Mutating a minibinder against a bacterial AraC family transcriptional regulator

The target, a bacterial AraC family transcriptional regulator or possibly one domain of it: MRIEEIARKSGMSVSGFHHHFKAVTAMSPLQFQKQLRLQEARRLMLSERLDAASAGFRVGYNDASHFNREYKRHFGLPPLRDVERLWENADRVV

The starting minibinder: MPFLNFLTLIETASEARQNPESFKKAYVEYRKARARERGEEPPPEEDIRKNIENDPEAQAFYKQLLAIAILAQLLQ

Computed backbone of the complex, before any changes:
């Protein structure tokens, strides 16, 4: 569903929708959607043991390089490296 | 909105859609956060709650929580 459709269903102009969305979330609707995709991809790799390419595809990326770049930009590490780090921390803590 | 992390915001949106008291609580916290961001004193919580059904900002806030829930559900 596109952001314009969500705005229309809410009864707001696209401009008004963006303004209020940023006031509530501190980010644009597109930035929010990107974060949702990246968080879900991370969950899939950690909880369902999907590899990075499969997780990226599942959440709507169709270019593994694009997924890796956006993931690294958001989380600070490439997907595989981030998952390895998180598994190491889980072992160390409990 | 810096008063909630990303995942808590999604959970809050889902609860607020289904429970009027959860919505009122979320809206009160939003108003407090907005006032602090502006360097202002928030209205008394009681006054915010009393006026919520006729408050255009509360109506806009509800619509944004709905949008958050829709976006989150489309990815899951």
């Amino acid at each position: 569903m596109r952001i314009e459709e969500i705005a229309r269903k809410s009864g707001m102009s696209v401009s008004g929708f963006h303004h209020h969305f940023k006031a509530v979330t501190a980010m644009s609707p597109l930035q929010f959607q990107k974060q949702l995709r990246l968080q879900e991809a991370r969950r899939l790799m950690l909880s369902e043991r999907l590899d990075a390419a499969s997780a990226g595809f599942r959440v709507g990326y169709n270019d593994a390089s694009h997924f890796n770049r956006e993931y690294k930009r958001h989380f600070g590490l490439p997907p595989l490296r981030d998952v390895e780090r998180l598994w190491e921390n889980a072992d160390r803590v409990v | 909105m810096p008063f909630l992390n990303f995942l808590t915001l999604i959970e809050t949106a889902s609860e607020a859609r289904q429970n009027p008291e959860s919505f009122k609580k979320a809206y009160v916290e939003y108003r407090k956060a907005r006032a602090r961001e502006r360097g202002e004193e928030p209205p008394p919580e009681e006054d915010i709650r009393k006026n919520i059904e006729n408050d255009p900002e509360a109506q806009a806030f509800y619509k944004q929580l709905l949008a958050i829930a829709i976006l989150a559900q489309l990815l899951q």

Every structure and outcome here was a computed prediction, and none was checked by experiment.

Mutant 1. We begin with the starting design as the reference, meaning the best design so far. Asparagine went in place of binder Ile68, which lay against the target's Phe21, Thr25 and Phe32. Predicted affinity was far lower. No reliable bound arrangement emerged, probably because a polar amide was a poor partner for two aromatic rings.

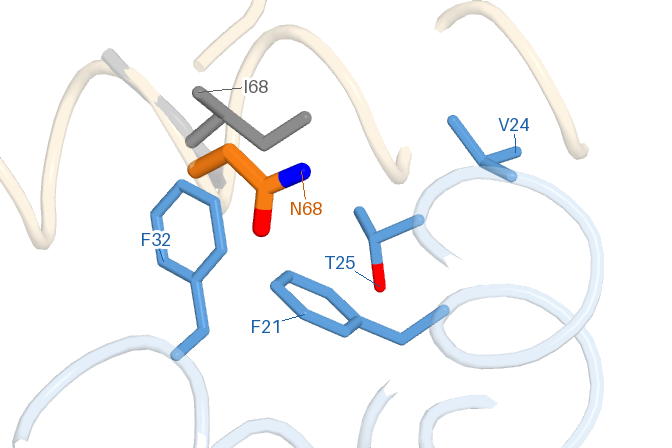
Asparagine in place of Ile68, overlaid on the reference pose near target Phe21, Val24, Thr25 and Phe32, with the old side chain gray, the new orange and the target blue. The close-ups each come from a single predicted structure, whose polar contacts are dashed; only those that persist from model to model count as bonds in the text.

Mutant 2. Next door, valine went in place of Ala67, whose methyl group met the target's Phe17 and Phe21. This was predicted to be very harmful. The binder could not be placed with confidence; valine branches close to the backbone and may have sat awkwardly between this helix and the rings.

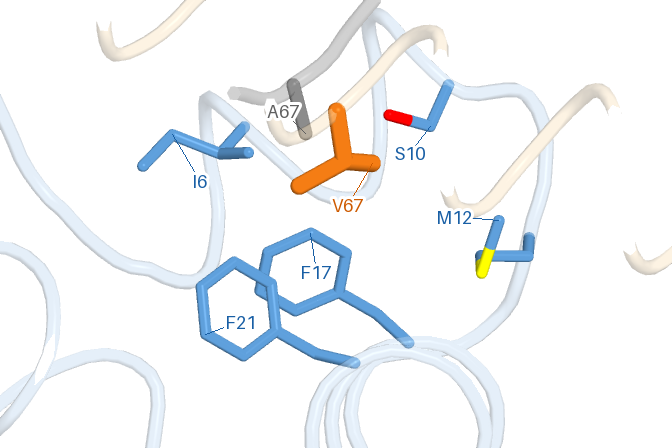
Valine in place of Ala67, near target Ile6, Ser10, Met12, Phe17 and Phe21.

Mutant 3. Alanine went in place of Leu75, which rested on the target's Leu36 and Arg37. The mutant was far superior by the score and became the reference. Ala75 still touched Leu36, binder Pro2 reached target Ala26, and binder Met1 and Leu71 left target Val24 and Phe32, respectively. Perhaps the smaller side chain let the whole binder settle differently.

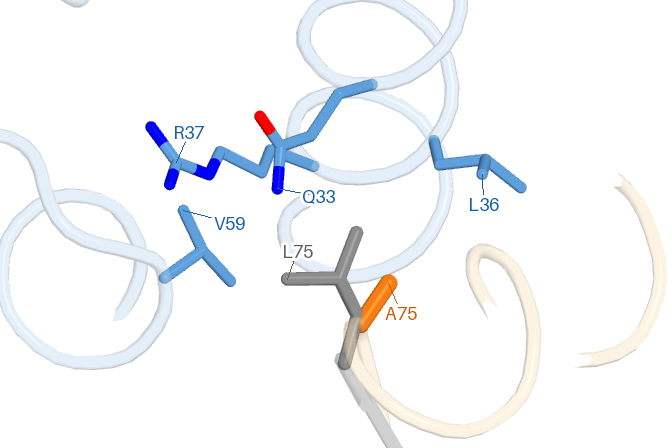
Alanine in place of Leu75, near target Gln33, Leu36, Arg37 and Val59.

Mutant 4. Arginine went in place of Lys32, a second-helix residue with no lasting target contact. Predicted affinity was lower. Arginine made no steady contact either, and although binder Ile10 lost touch with target Leu36, the contacts gave no clear explanation.

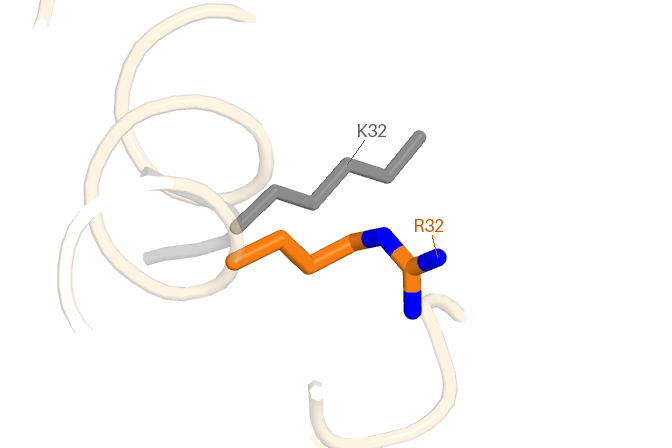
Arginine in place of Lys32, with no target residue near enough to draw.

Mutant 5. In the first helix, leucine went in place of Phe6, whose ring spanned the target's Phe32, Gln35, Leu36 and Gln39. By the score, this was inferior. Leucine kept the first three but missed Gln39, and binder Pro2 left target Ala26. This patch seemed to prefer a broad ring to a smaller hydrophobic group.

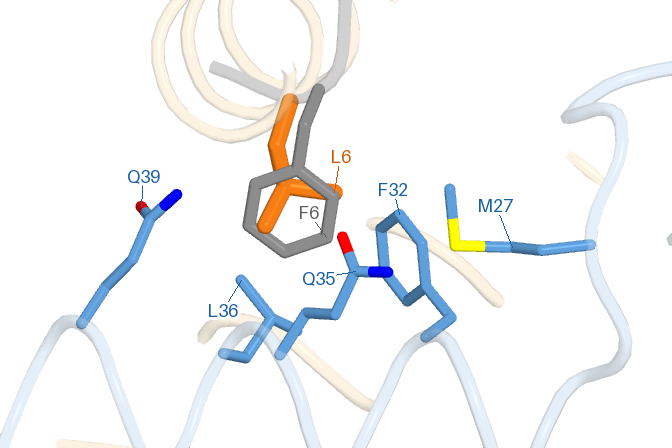
Leucine in place of Phe6, near target Met27, Phe32, Gln35, Leu36 and Gln39.

Mutant 6. Tyrosine went in place of Lys63, which lay along the target's Ser10 and Met12 and hydrogen-bonded to the Ser10 backbone. The mutation was predicted to be strongly harmful. No trustworthy complex was found, so we can only infer that a stiff ring fitted badly where a slender, flexible chain had been.

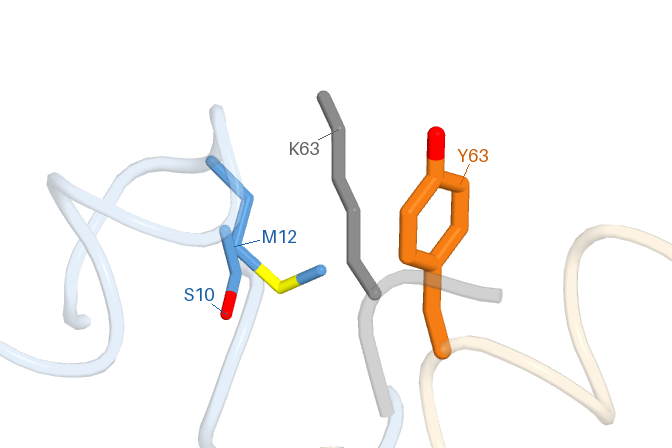
Tyrosine in place of Lys63, near target Ser10 and Met12.

Mutant 7. Serine went in place of Phe6, the ring over the target's Phe32, Gln35, Leu36 and Gln39. Predicted affinity came out much lower. Serine still touched Phe32 and Leu36, and even hydrogen-bonded to both glutamines. Such bonds compete with water, and apparently could not repay the lost nonpolar surface.

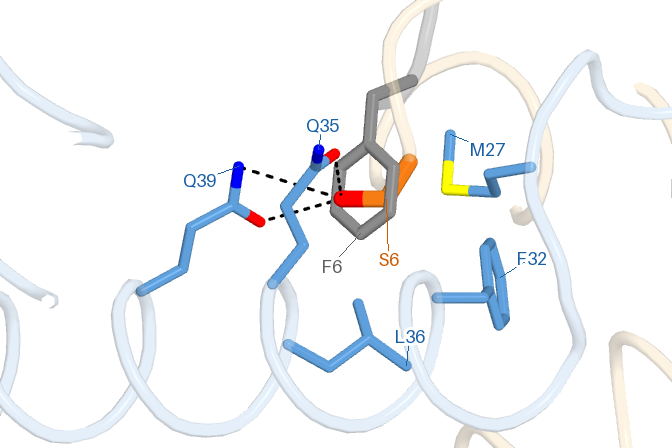
Serine in place of Phe6, near target Met27, Phe32, Gln35, Leu36 and Gln39.

Mutant 8. Glycine went in place of Gln64, which nestled among the target's Phe17, His20, Phe21 and Val24 and hydrogen-bonded to the Phe21 backbone. The result was greatly inferior by the score. Glycine only grazed His20 and Val24, and binder Lys63 lost its hydrogen bond. The mutation likely emptied a pocket while also loosening the helix.

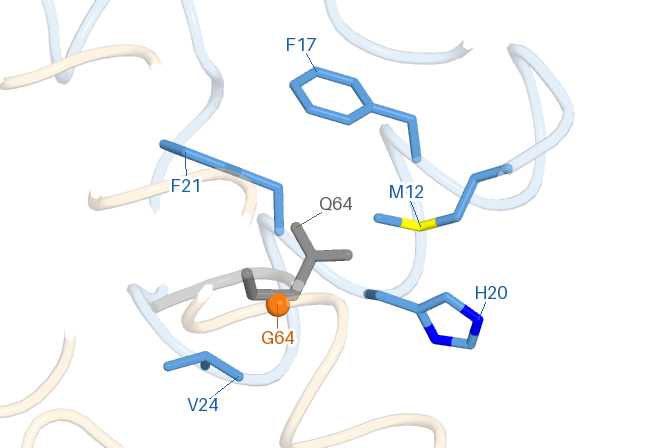
Glycine in place of Gln64, near target Met12, Phe17, His20, Phe21 and Val24.

Mutant 9. Three mutations came together: serine in place of Pro2, isoleucine in place of Gln64 and proline in place of Ile68. The old residues touched, respectively, the target's Ala26, its pocket of Phe17, His20, Phe21 and Val24, and its Phe21, Thr25 and Phe32. Predicted affinity was far lower. The binding mode was left uncertain. Proline disrupts helices and was the natural suspect, but this mutant could not separate the three.

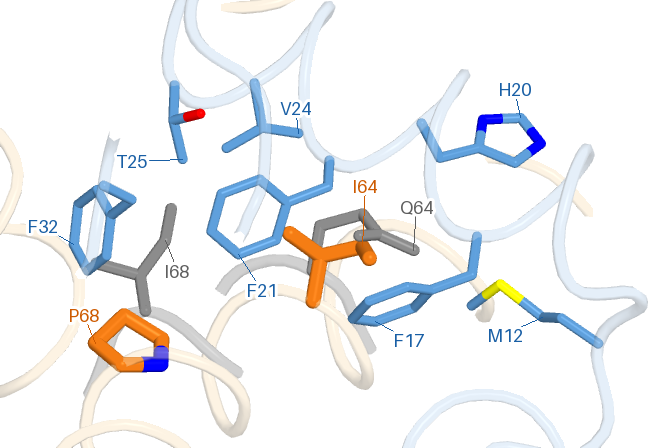
Isoleucine in place of Gln64 and proline in place of Ile68, near target Met12, Phe17, His20, Phe21, Val24, Thr25 and Phe32.

Mutant 10. Isoleucine alone went in place of Gln64, in the pocket formed by the target's Phe17, His20, Phe21 and Val24. This was predicted to be helpful and was carried forward. Isoleucine kept all four neighbors without the hydrogen bond, suggesting that nonpolar filling mattered more here. Binder Phe6 meanwhile traded target Gln39 for Met27. The previous mutant's loss therefore probably came from one or both of its other mutations.

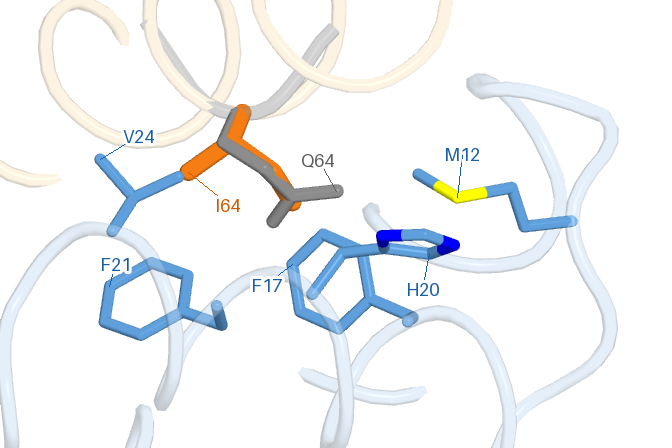
Isoleucine in place of Gln64, near target Met12, Phe17, His20, Phe21 and Val24.

Mutant 11. The first helix received aspartate in place of Leu7, valine in place of Ile10 and glutamine in place of Glu15. Only Ile10 had steady target contacts, with Phe32 and Leu36. Predicted affinity was higher, and all three mutations entered the reference. Val10 kept both partners, Asp7 brushed target Gln39, Gln15 stayed clear, and binder Phe6 regained Gln39. No single mutation could be given the credit.

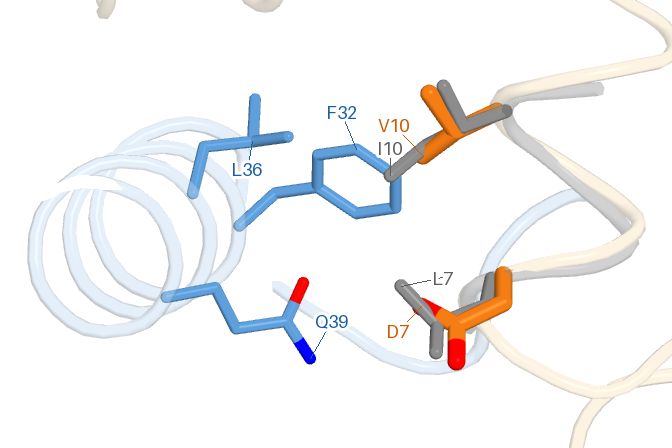
Valine in place of Ile10 and aspartate in place of Leu7, near target Phe32, Leu36 and Gln39.

Mutant 12. Tyrosine went in place of Ala72, which touched the target's Leu36. The score was essentially unchanged, so the reference stayed. The ring only skimmed Leu36, presumably finding room at the rim of the interface but little to grip.

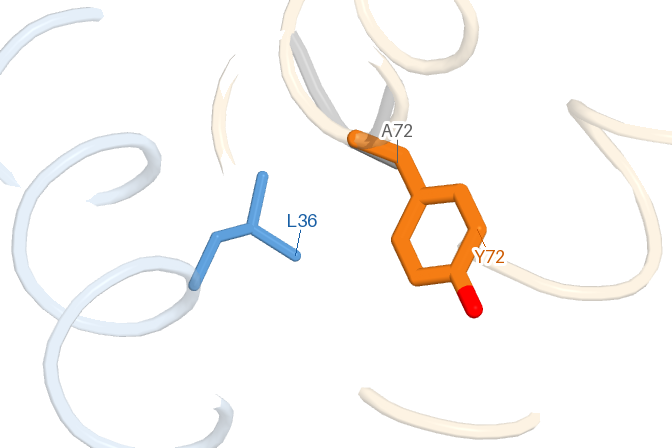
Tyrosine in place of Ala72, near target Leu36.

Mutant 13. Leucine went in place of Pro2, a loop residue resting on the target's Ala26. It was predicted to be harmless, but brought no gain and was not kept. Leucine held no steady contact, while binder Phe3 picked up target Val24, so this end of the chain appeared adaptable.

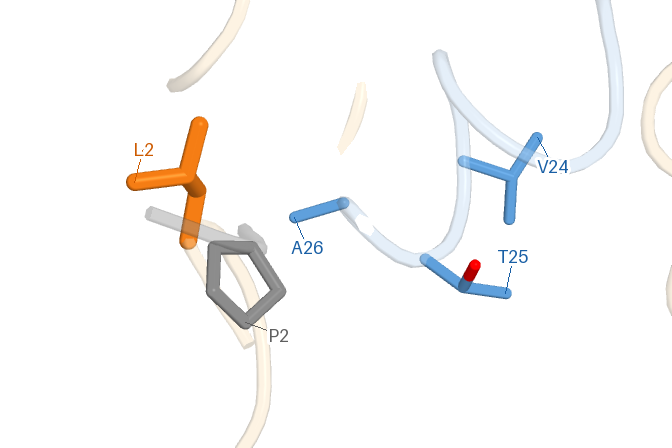
Leucine in place of Pro2, near target Val24, Thr25 and Ala26.

Mutant 14. Phenylalanine went in place of both Tyr30 and Ile70, with methionine in place of Leu71. On the target, Tyr30 touched Val24, Ile70 touched Ile6, and Leu71 touched Ile3, Ile6, Phe21 and Gln33. Predicted affinity was about the same, and the reference stood. Phe30 added target Ala23, Phe70 added Met1 and Lys9, and Met71 exchanged Ile3 for Phe32. Binder Lys63, however, let go of target Ser10, so gains and losses may have cancelled.

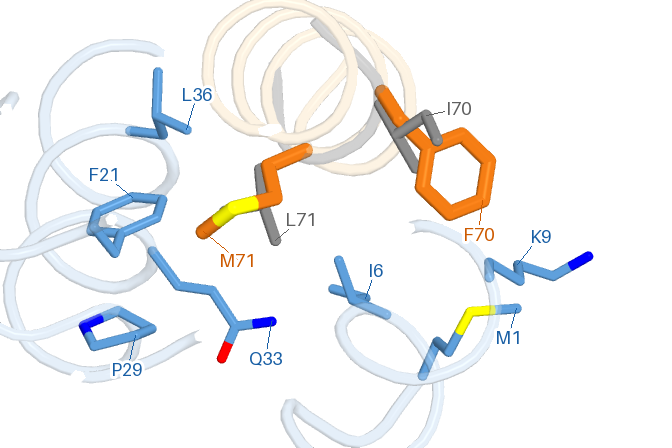
Methionine in place of Leu71 and phenylalanine in place of Ile70, near target Met1, Ile6, Lys9, Phe21, Pro29, Gln33 and Leu36.

Mutant 15. Alanine went in place of Leu74, which by now only brushed the target's Met1 and Ile6. This mutant was level with the reference by the score and was set aside. Alanine had no lasting contact, implying that those glancing touches had contributed little.

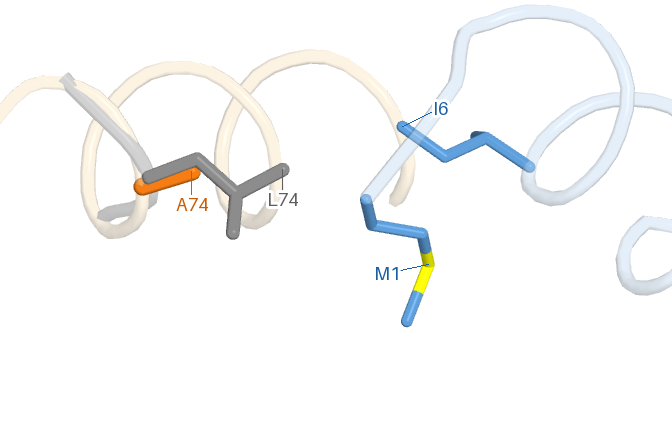
Alanine in place of Leu74, near target Met1 and Ile6.

Mutant 16. Tyrosine went in place of Ile64, now surrounded by the target's Met12, Phe17, His20, Phe21 and Val24. Predicted affinity was much lower. No dependable complex emerged. Set beside glycine, glutamine and isoleucine, this suggested a pocket that needed filling but could not take a large ring.

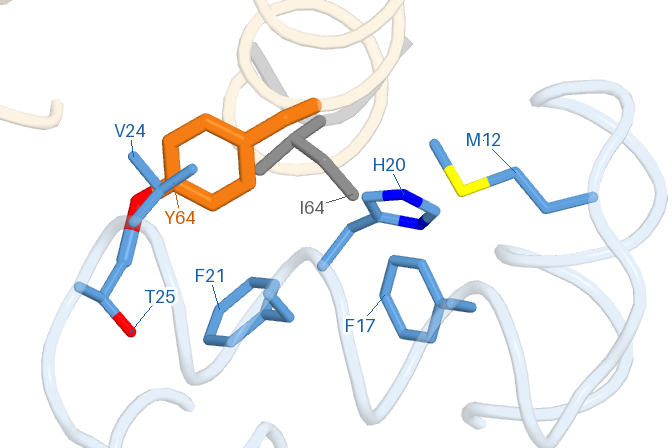
Tyrosine in place of Ile64, near target Met12, Phe17, His20, Phe21, Val24 and Thr25.

Mutant 17. Alanine went in place of Phe6, which covered the target's Met27, Phe32, Gln35, Leu36 and Gln39. The mutation was predicted to be harmful. Alanine lost Met27 and Gln39, though its backbone hydrogen-bonded to Gln35, and binder Val10 left target Phe32. As with leucine and serine, reduced coverage of this patch was the likely cost.

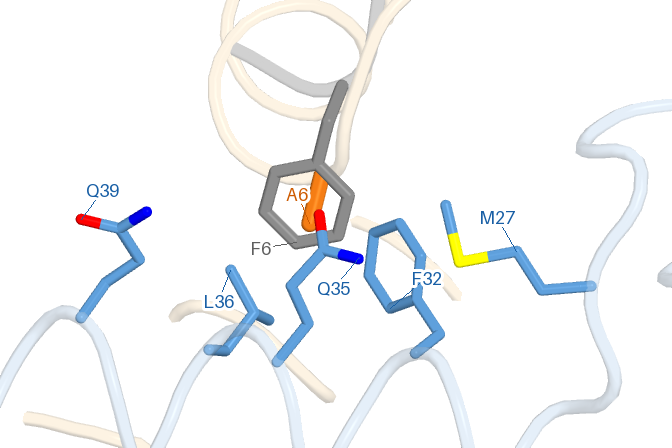
Alanine in place of Phe6, near target Met27, Phe32, Gln35, Leu36 and Gln39.

Mutant 18. Tryptophan went in place of Phe6, aspartate in place of Ala67 and valine in place of Ala75. The old residues met, respectively, the target patch just described, its Phe17, and its Leu36 and Arg37. The combination was far inferior by the score. On the target, Trp6 kept only Leu36 and Gln39, Asp67 added Ile6 and a hydrogen bond to Ser10, and Val75 added Glu40. A displaced ring, a charge beside Phe17 or renewed bulk at position 75 could each have contributed.

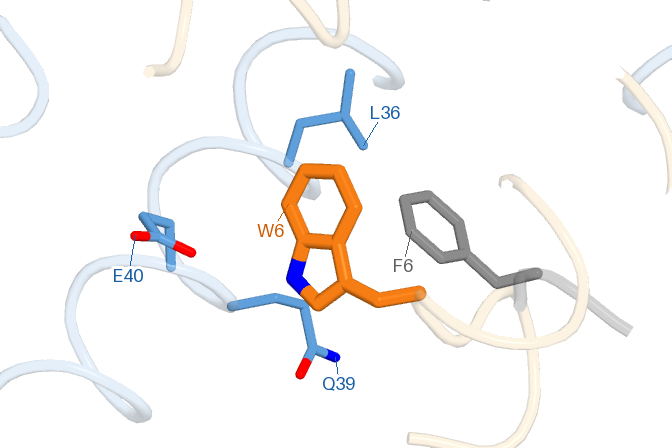
Tryptophan in place of Phe6, with the reference binder overlaid on the new pose, near target Leu36, Gln39 and Glu40.

The best design was mutant 11, far superior to the start by the score. It carried aspartate in place of Leu7, valine in place of Ile10, glutamine in place of Glu15, isoleucine in place of Gln64 and alanine in place of Leu75.

Its sequence: MPFLNFDTLVETASQARQNPESFKKAYVEYRKARARERGEEPPPEEDIRKNIENDPEAQAFYKILLAIAILAQLAQ

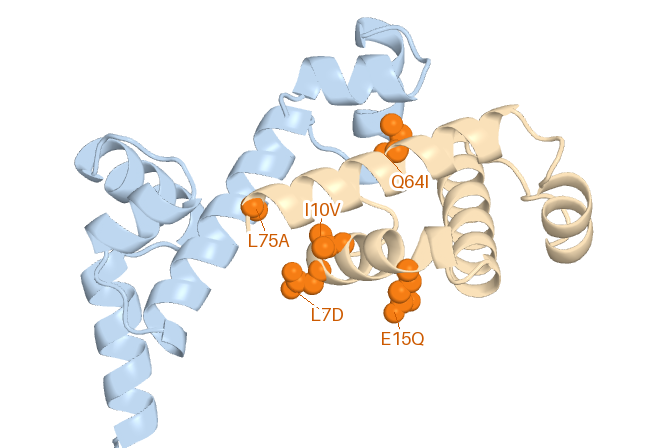
The final complex, with the target pale blue, the binder pale orange and side chains that differ from the start as orange spheres.

So what did this target want? The predictions favored a largely nonpolar face built from the binder's first and fourth helices. In the first, phenylalanine was preferred at position 6, over target Phe32, Gln35 and Leu36, with Val10 alongside. In the fourth, they favored a medium-sized hydrophobe at 64, in the pocket by target Phe17 and Phe21, a small alanine at 67, and isoleucine at 68, against target Phe21 and Phe32. Lysine suited 63, beside target Ser10, and alanine suited 75, beside target Leu36 and Arg37. Leu71 also lay in the interface but was never mutated alone, while positions 2, 72 and 74 tolerated the substitutions tried.

The predictions argued against shrinking Phe6, emptying or overfilling the pocket at 64, and putting tyrosine at 63, valine at 67, a polar amide at 68 or leucine at 75. Above all, they favored nonpolar side chains of well-matched size over extra contacts or hydrogen bonds for their own sake.